Q: The target is thioredoxin from Hyphomicrobiales: MASVIVDINNFQSEVLESAAPVVVDFWAEWCDPCKMIAPSLEEISVEMEGKIKVAKLNIDENPELAAQLGVRSIPTLAIFKGGEVADFLVGAKPKTVLLNWISNAA

The starting nanobody, numbered sequentially along its chain, is: EVQLVESGGGLVQPGGSLTLSCAASGFTVSDAFMAWYRQAPGKKRELVAGVTVSGRLFYMDSVKGRFTISRDNAKNSVYLQMNSLRAEDTAVYYCAAARGGGVQEFYWGQGTLVTVSS

The two are predicted to dock like this:
Amino acid sequence: MASVIVDINNFQSEVLESAAPVVVDFWAEWCDPCKMIAPSLEEISVEMEGKIKVAKLNIDENPELAAQLGVRSIPTLAIFKGGEVADFLVGAKPKTVLLNWISNAA
Amino acid sequence: EVQLVESGGGLVQPGGSLTLSCAASGFTVSDAFMAWYRQAPGKKRELVAGVTVSGRLFYMDSVKGRFTISRDNAKNSVYLQMNSLRAEDTAVYYCAAARGGGVQEFYWGQGTLVTVSS
């Protein structure tokens, strides 16, 4: 399992200060479409190890951080490069769509 | 237009009971994740109880056995029965909905204040 759990306490170091692009998965325990894409994201985190980092952010545990980043729906993926958001992808998507989006935005 | 209107908040003594109501319009409550969140001053908002489209229930640990969420599809409403109230339950309670299939967008009511004090 290559993904990392992020919260308000480690977001700076794990996401904003990361040398590699970081894909942040915004999710909640009750969100069934969030759970549908989770296996695909874990596969991608292993397949792209060393090229990108996958981080998971629970919005019920971090409501202020999610709101500050503009997340109004889930699942949402955000890709960070050099401490800045490069793009968002909203909604559950097949693994091939996720990979294409990550490759284009990274 | 989606609207969520909460009612039933008020002042109650420790050990007392209240029923919160949330009347929904603009969508059918059975097609959404329906939930109650609360926020006390200086605290982060927290999920108190929720019910999914499939009927799966969520409760925070400190309210299990004391609070019950229910959904009345005929009245398009959601309720929170709060029993054995404690001072730590004092907060503004918000009705919330997350609608949709592959994208779940949040909607919030205006909140209703519950004060538990002797």

A: All structures and binding effects here come from computation, not measurement.

Q: Is complex formation favoured or disfavoured by mutating the binder's glutamine 104 to arginine?

A: Strongly disfavoured, in the prediction. In CDR3, Gln104 rests against target Trp30 and Pro33 and shares a backbone hydrogen bond with target Ile74. Arginine yields no reliable pose, perhaps because its long, charged side chain suits this nonpolar patch poorly.

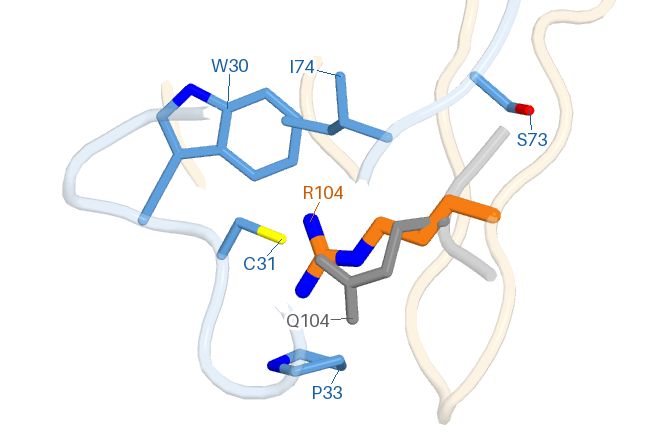
Binder glutamine 104 (gray) to arginine (orange), with target Trp30, Pro33 and Ile74 in blue. Throughout, dashed lines are the polar contacts of just the one model drawn; only those that persist from model to model count as bonds in the text.

Q: Does phenylalanine 58 to histidine, in CDR2, make a better or worse binder?

A: A worse one, as modelled. Phe58 lies against target Glu29 and Trp30, and the mutant cannot be placed with confidence. A smaller, more polar ring may cover that surface less well.

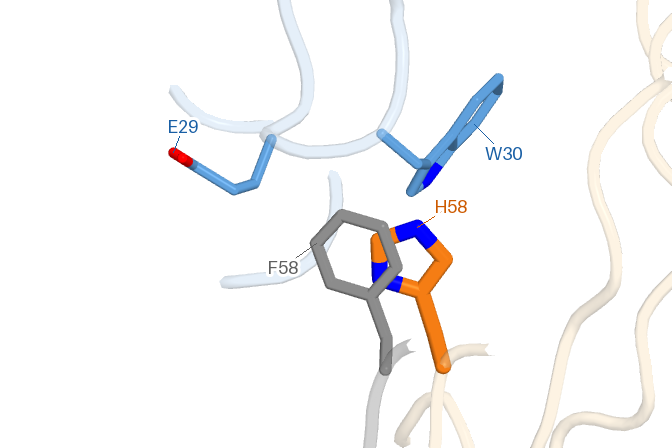
Binder phenylalanine 58 to histidine, beside target Glu29 and Trp30.

Q: What is the expected effect of glycine 101 to glutamate, in CDR3?

A: It is expected to enhance binding greatly, and this mutant becomes the current lead. Gly101 only grazes target Pro33, and glutamate makes no lasting contact, so the contacts don't explain the gain. Replacing a flexible glycine might steady the loop.

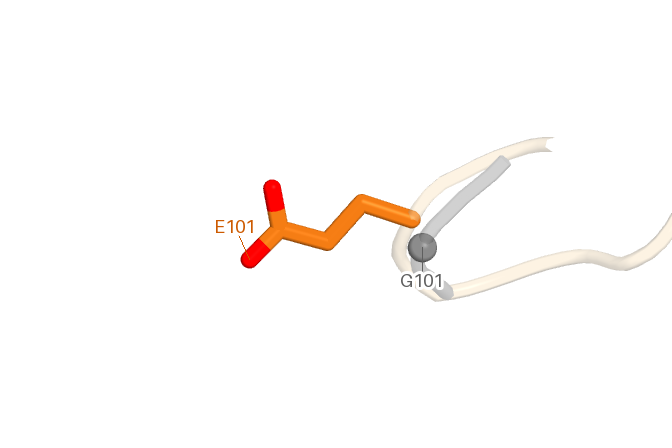
Binder glycine 101 to glutamate, with no target residue near enough to draw.

Q: Does the binder's glutamine 104 to tyrosine favour complex formation?

A: Strongly, by prediction, and it joins Glu101 in the current lead. Tyrosine keeps the contacts with target Trp30, Pro33 and Ile74 and adds packing against Cys31, so its ring probably fills this patch better. Nearby, binder Val103 takes over from Glu105 in touching target Ser73, and binder Phe106 loses its backbone hydrogen bond to target Arg72.

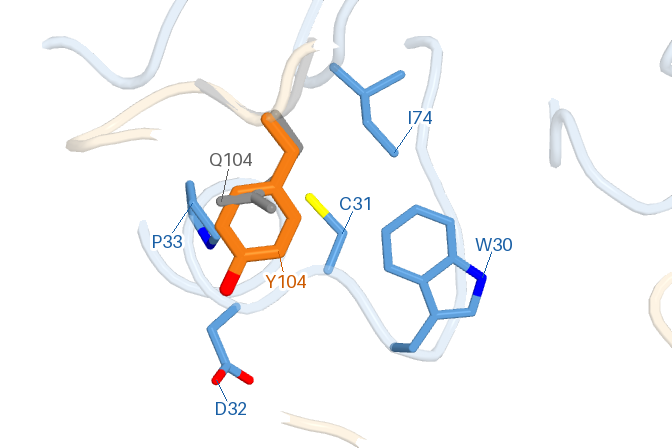
Binder glutamine 104 to tyrosine, with target Trp30, Cys31, Pro33 and Ile74.

Q: Is the binder better or worse with glycine 102 to tyrosine, in CDR3?

A: Neither; predicted binding stays comparable, and Gly102 remains. Tyrosine preserves the backbone hydrogen bond to target Ala92 and adds packing against Met36 and Ala92, with no evident benefit.

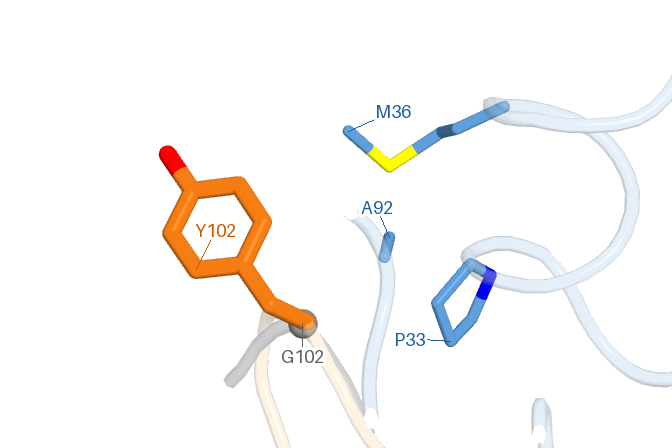
Binder glycine 102 to tyrosine, near target Pro33, Met36 and Ala92.

Q: What should I expect from the binder's tyrosine 104 to phenylalanine?

A: Much weaker predicted binding. The ring still meets target Trp30, Cys31 and Pro33, and the Ile74 bond holds. Elsewhere, binder Gly102 loses its bond to target Ala92, binder Val103 shifts from target Ser73 to Val90, and binder Phe106 regains its bond to target Arg72. The hydroxyl seems to matter, though it has no clear partner.

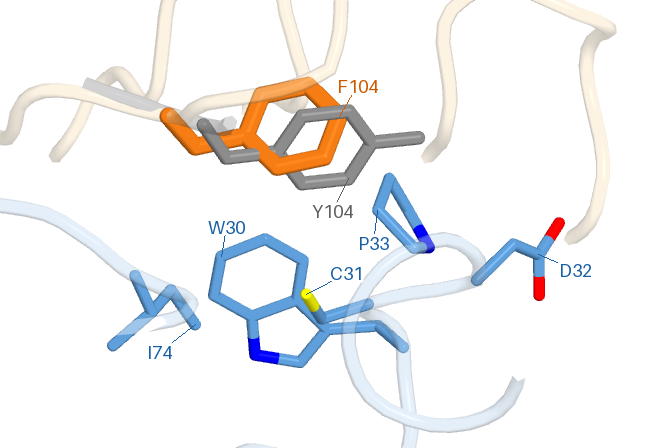
Binder tyrosine 104 to phenylalanine, with target Trp30, Cys31, Asp32 and Pro33.

Q: Is the complex favoured by arginine 56 to phenylalanine, in CDR2?

A: It is computed to be heavily disfavoured. In the current lead, Arg56 sits near the like-charged target Lys35, while phenylalanine finds no steady contact, which leaves the loss unexplained. Arg56 does form a salt bridge with target Asp32 in the starting design, so its charge may still be useful.

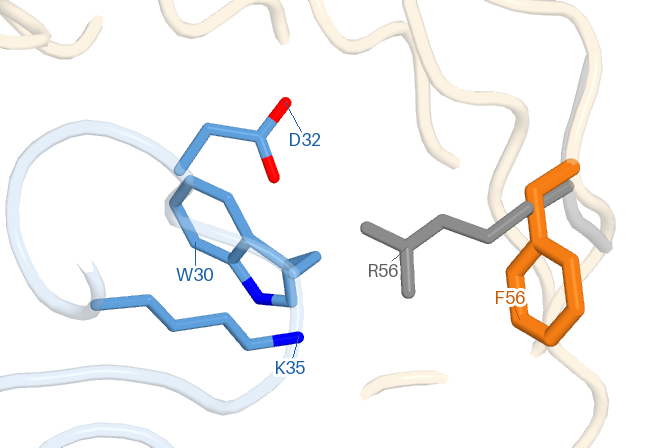
Binder arginine 56 to phenylalanine, near target Trp30, Asp32 and Lys35.

Q: Does threonine 52 to leucine, also in CDR2, give a better or worse binder?

A: A far worse one, as predicted. Both residues merely brush target Trp30, and binder Phe106 even recovers its bond to target Arg72. The contacts offer no cause, though the bulkier leucine might crowd its neighbours.

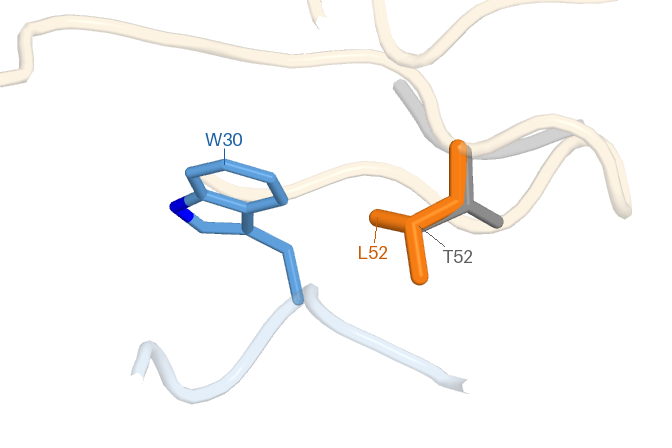
Binder threonine 52 to leucine, beside target Trp30.

Q: How should the binder's phenylalanine 58 to tyrosine affect binding?

A: No real effect is expected, so Phe58 stays. Tyrosine retains the packing against target Glu29 and Trp30 and adds a hydrogen bond to the Glu29 backbone. That bond may only repay the cost of taking the hydroxyl out of water.

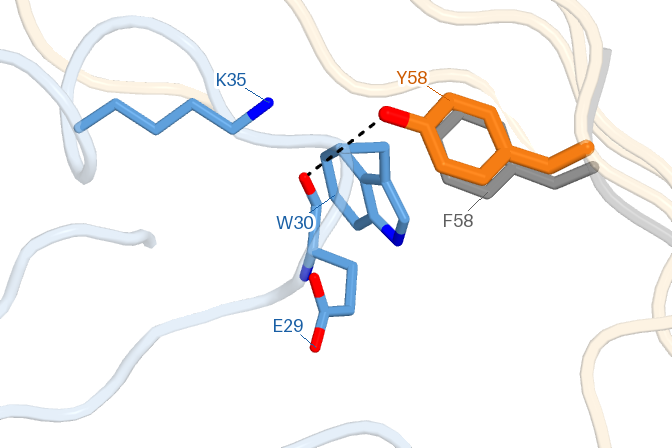
Binder phenylalanine 58 to tyrosine, with target Glu29, Trp30 and Lys35.

Q: Is complex formation favoured or disfavoured by phenylalanine 106 to valine, in CDR3?

A: Neither, in the prediction, and the current lead stands. Valine gives up the ring's packing against target Trp30, Ile59 and Ile74 but restores the backbone bond to Arg72. The changes may roughly cancel.

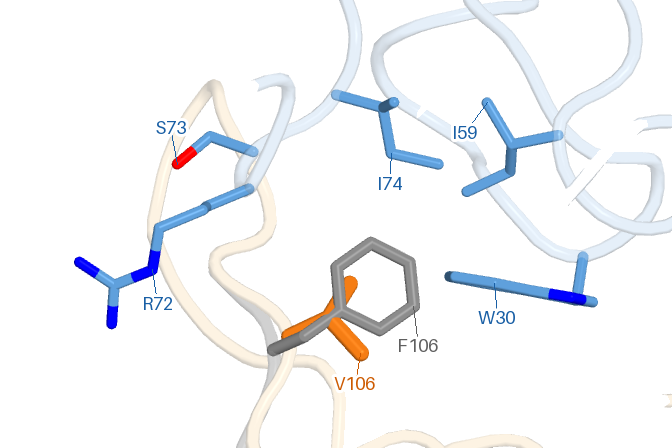
Binder phenylalanine 106 to valine, with target Trp30, Ile59, Arg72 and Ile74.

Q: Does glycine 102 to valine improve or worsen the binder?

A: It worsens modelled binding. The backbone bond to target Ala92 survives, so no lost contact accounts for it. Valine branches right beside the backbone, which may strain this part of the loop in a way tyrosine does not.

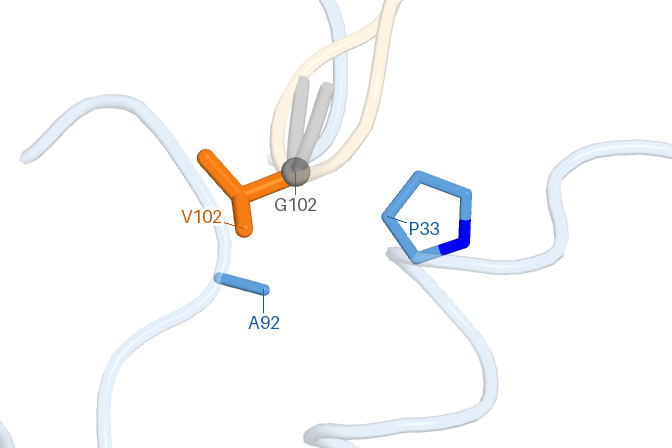
Binder glycine 102 to valine, near target Pro33 and Ala92.

Q: What is expected of the binder's phenylalanine 106 to isoleucine?

A: Enhanced binding is expected, and Ile106 joins Glu101 and Tyr104 in the current lead. It loses the packing against target Ile59 and Ile74 and restores the Arg72 backbone bond, as valine does, but it also stays against target Trp30. Its extra carbon plausibly lets it manage both.

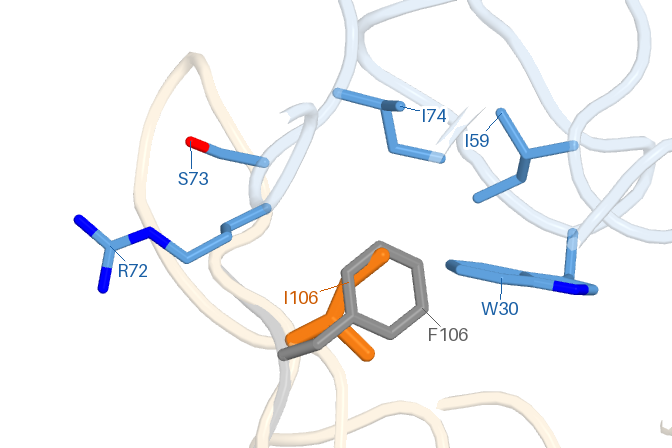
Binder phenylalanine 106 to isoleucine, with target Trp30, Ile59, Arg72 and Ile74.

Q: Does phenylalanine 33 to leucine, in CDR1, favour or disfavour the complex?

A: It sharply disfavours it, as computed. Leucine still touches target Trp30, as Phe33 does, but binder Phe58 loses contact with target Glu29. A flat ring may both fit the tryptophan better and support nearby binder residues.

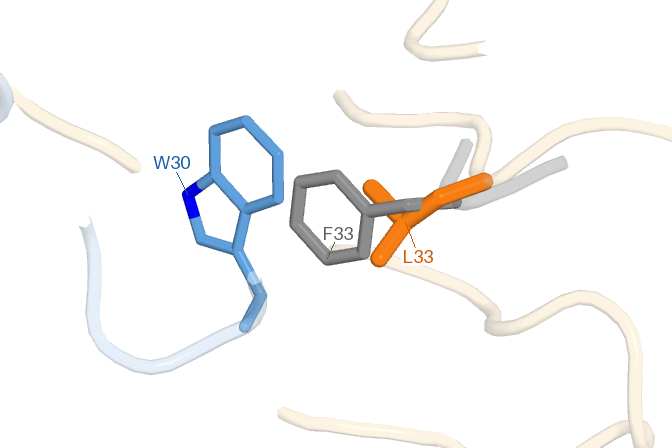
Binder phenylalanine 33 to leucine, beside target Trp30.

Q: Is the binder better or worse for glycine 102 to serine?

A: It is predicted to be comparable, so glycine stays. The backbone bond to target Ala92 persists, and binder Val103 gains contact with target Ile74. A small, unbranched side chain appears to be tolerated.

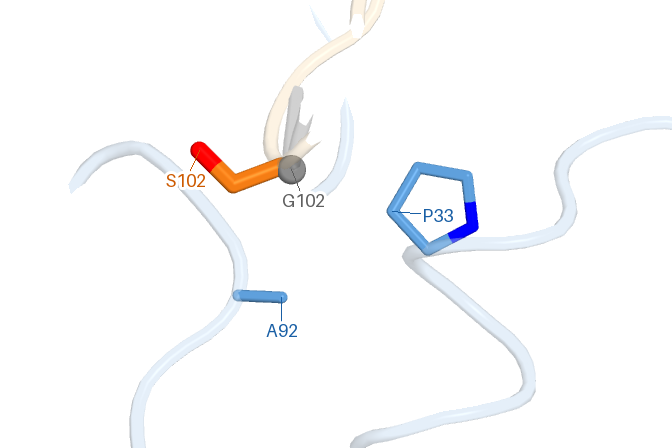
Binder glycine 102 to serine, near target Pro33 and Ala92.

Q: What effect should the binder's phenylalanine 33 to glycine have?

A: It is expected to diminish binding greatly. The ring that lies against target Trp30 is gone, and no dependable pose emerges. Together with the leucine mutant, this suggests the ring itself is important.

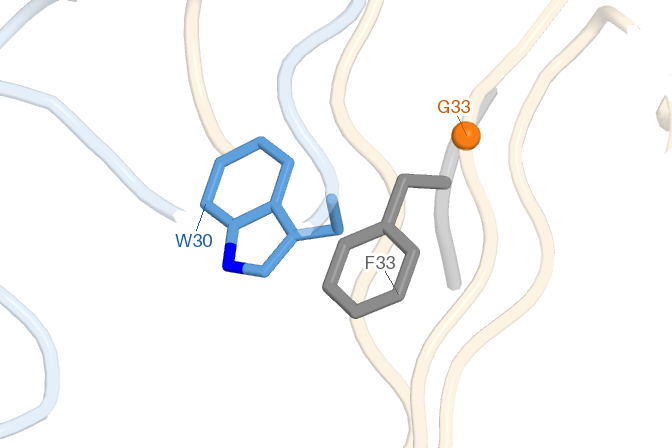
Binder phenylalanine 33 to glycine, beside target Trp30.

Q: With Ile106 now in the binder, does glycine 102 to tyrosine favour complex formation?

A: Predicted formation is again about unchanged, and the mutation is not kept. Tyrosine holds the backbone bond to target Ala92 and adds packing against Ala92 and Met36. More contact does not necessarily make a better design.

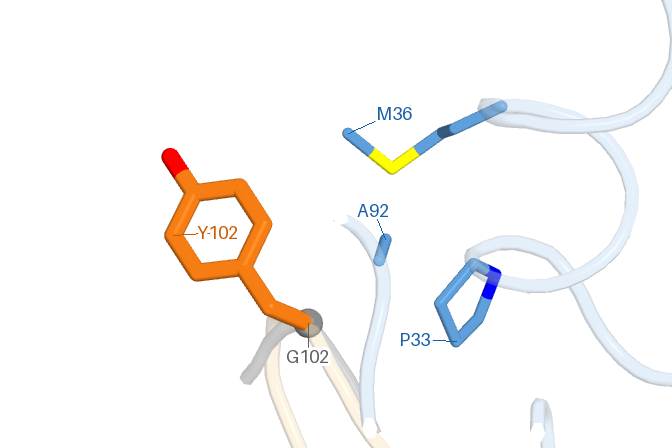
Binder glycine 102 to tyrosine, with target Pro33, Met36 and Ala92.

Q: On this same lead, does tyrosine 104 to phenylalanine make a better or worse binder?

A: A far worse one again, as modelled. Its contacts with target Trp30, Cys31, Pro33 and Ile74 remain, while binder Arg56 gains a salt bridge to target Asp32 and binder Val103 leaves target Ser73. Both phenylalanine mutants lose that Ser73 contact, hinting that the hydroxyl helps position the loop.

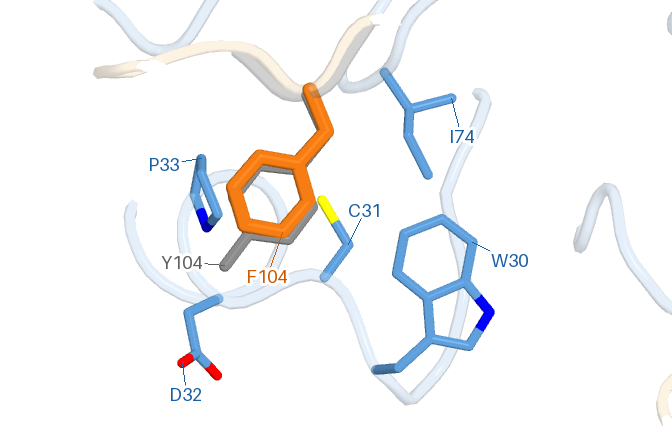
Binder tyrosine 104 to phenylalanine, with target Trp30, Cys31, Asp32 and Pro33.

Q: What is the expected effect of the binder's tyrosine 104 to glycine?

A: A large drop in predicted binding. No side chain is left to cover target Trp30, Cys31 and Pro33, and the binder's placement becomes uncertain. Backbone pairing with target Ile74 is apparently not enough by itself.

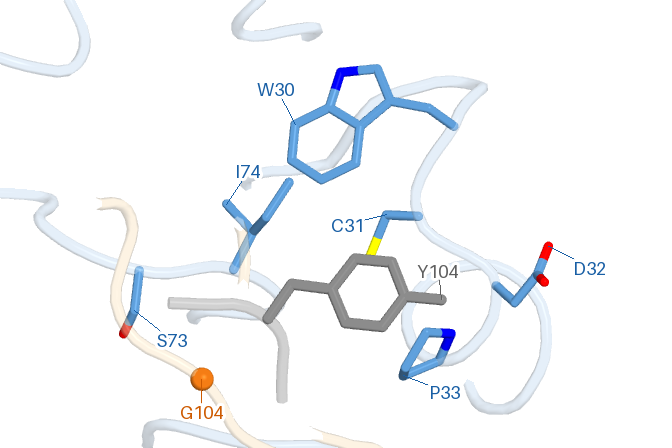
Binder tyrosine 104 to glycine, with target Trp30, Cys31, Pro33 and Ile74.

Q: Which design is best overall?

A: The one combining glycine 101 to glutamate, glutamine 104 to tyrosine and phenylalanine 106 to isoleucine. It is predicted to bind far better than the start, with a confidently modelled interface.

Its sequence is: EVQLVESGGGLVQPGGSLTLSCAASGFTVSDAFMAWYRQAPGKKRELVAGVTVSGRLFYMDSVKGRFTISRDNAKNSVYLQMNSLRAEDTAVYYCAAARGEGVYEIYWGQGTLVTVSS

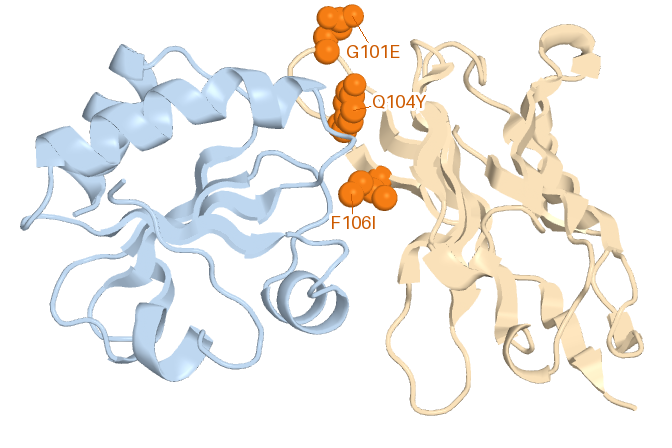
The final complex, with the target pale blue, the binder pale orange and the mutated side chains as orange spheres.

Q: What does this target want from a binder?

A: The predictions favour surrounding target Trp30 with aromatic and nonpolar side chains, here binder Phe33, Phe58, Ala98, Tyr104 and Ile106. Among the residues tried, they prefer tyrosine at 104, phenylalanine at 33, either of those at 58, and isoleucine at 106. They also favour binder Glu101, Thr52 and Arg56, for reasons the contacts leave unclear.

Backbone hydrogen bonds tie binder positions 102, 104 and 106 to target Ala92, Ile74 and Arg72, respectively. In the framework, Tyr37 bonds to target Asp60 and Lys44 to the backbone of target Glu61, though no mutant tests either.

The predictions argue against arginine, glycine or phenylalanine at binder position 104, losing the ring at 33, histidine at 58, leucine at 52 and phenylalanine at 56. At 102 they accept glycine, serine or tyrosine, but disfavour valine.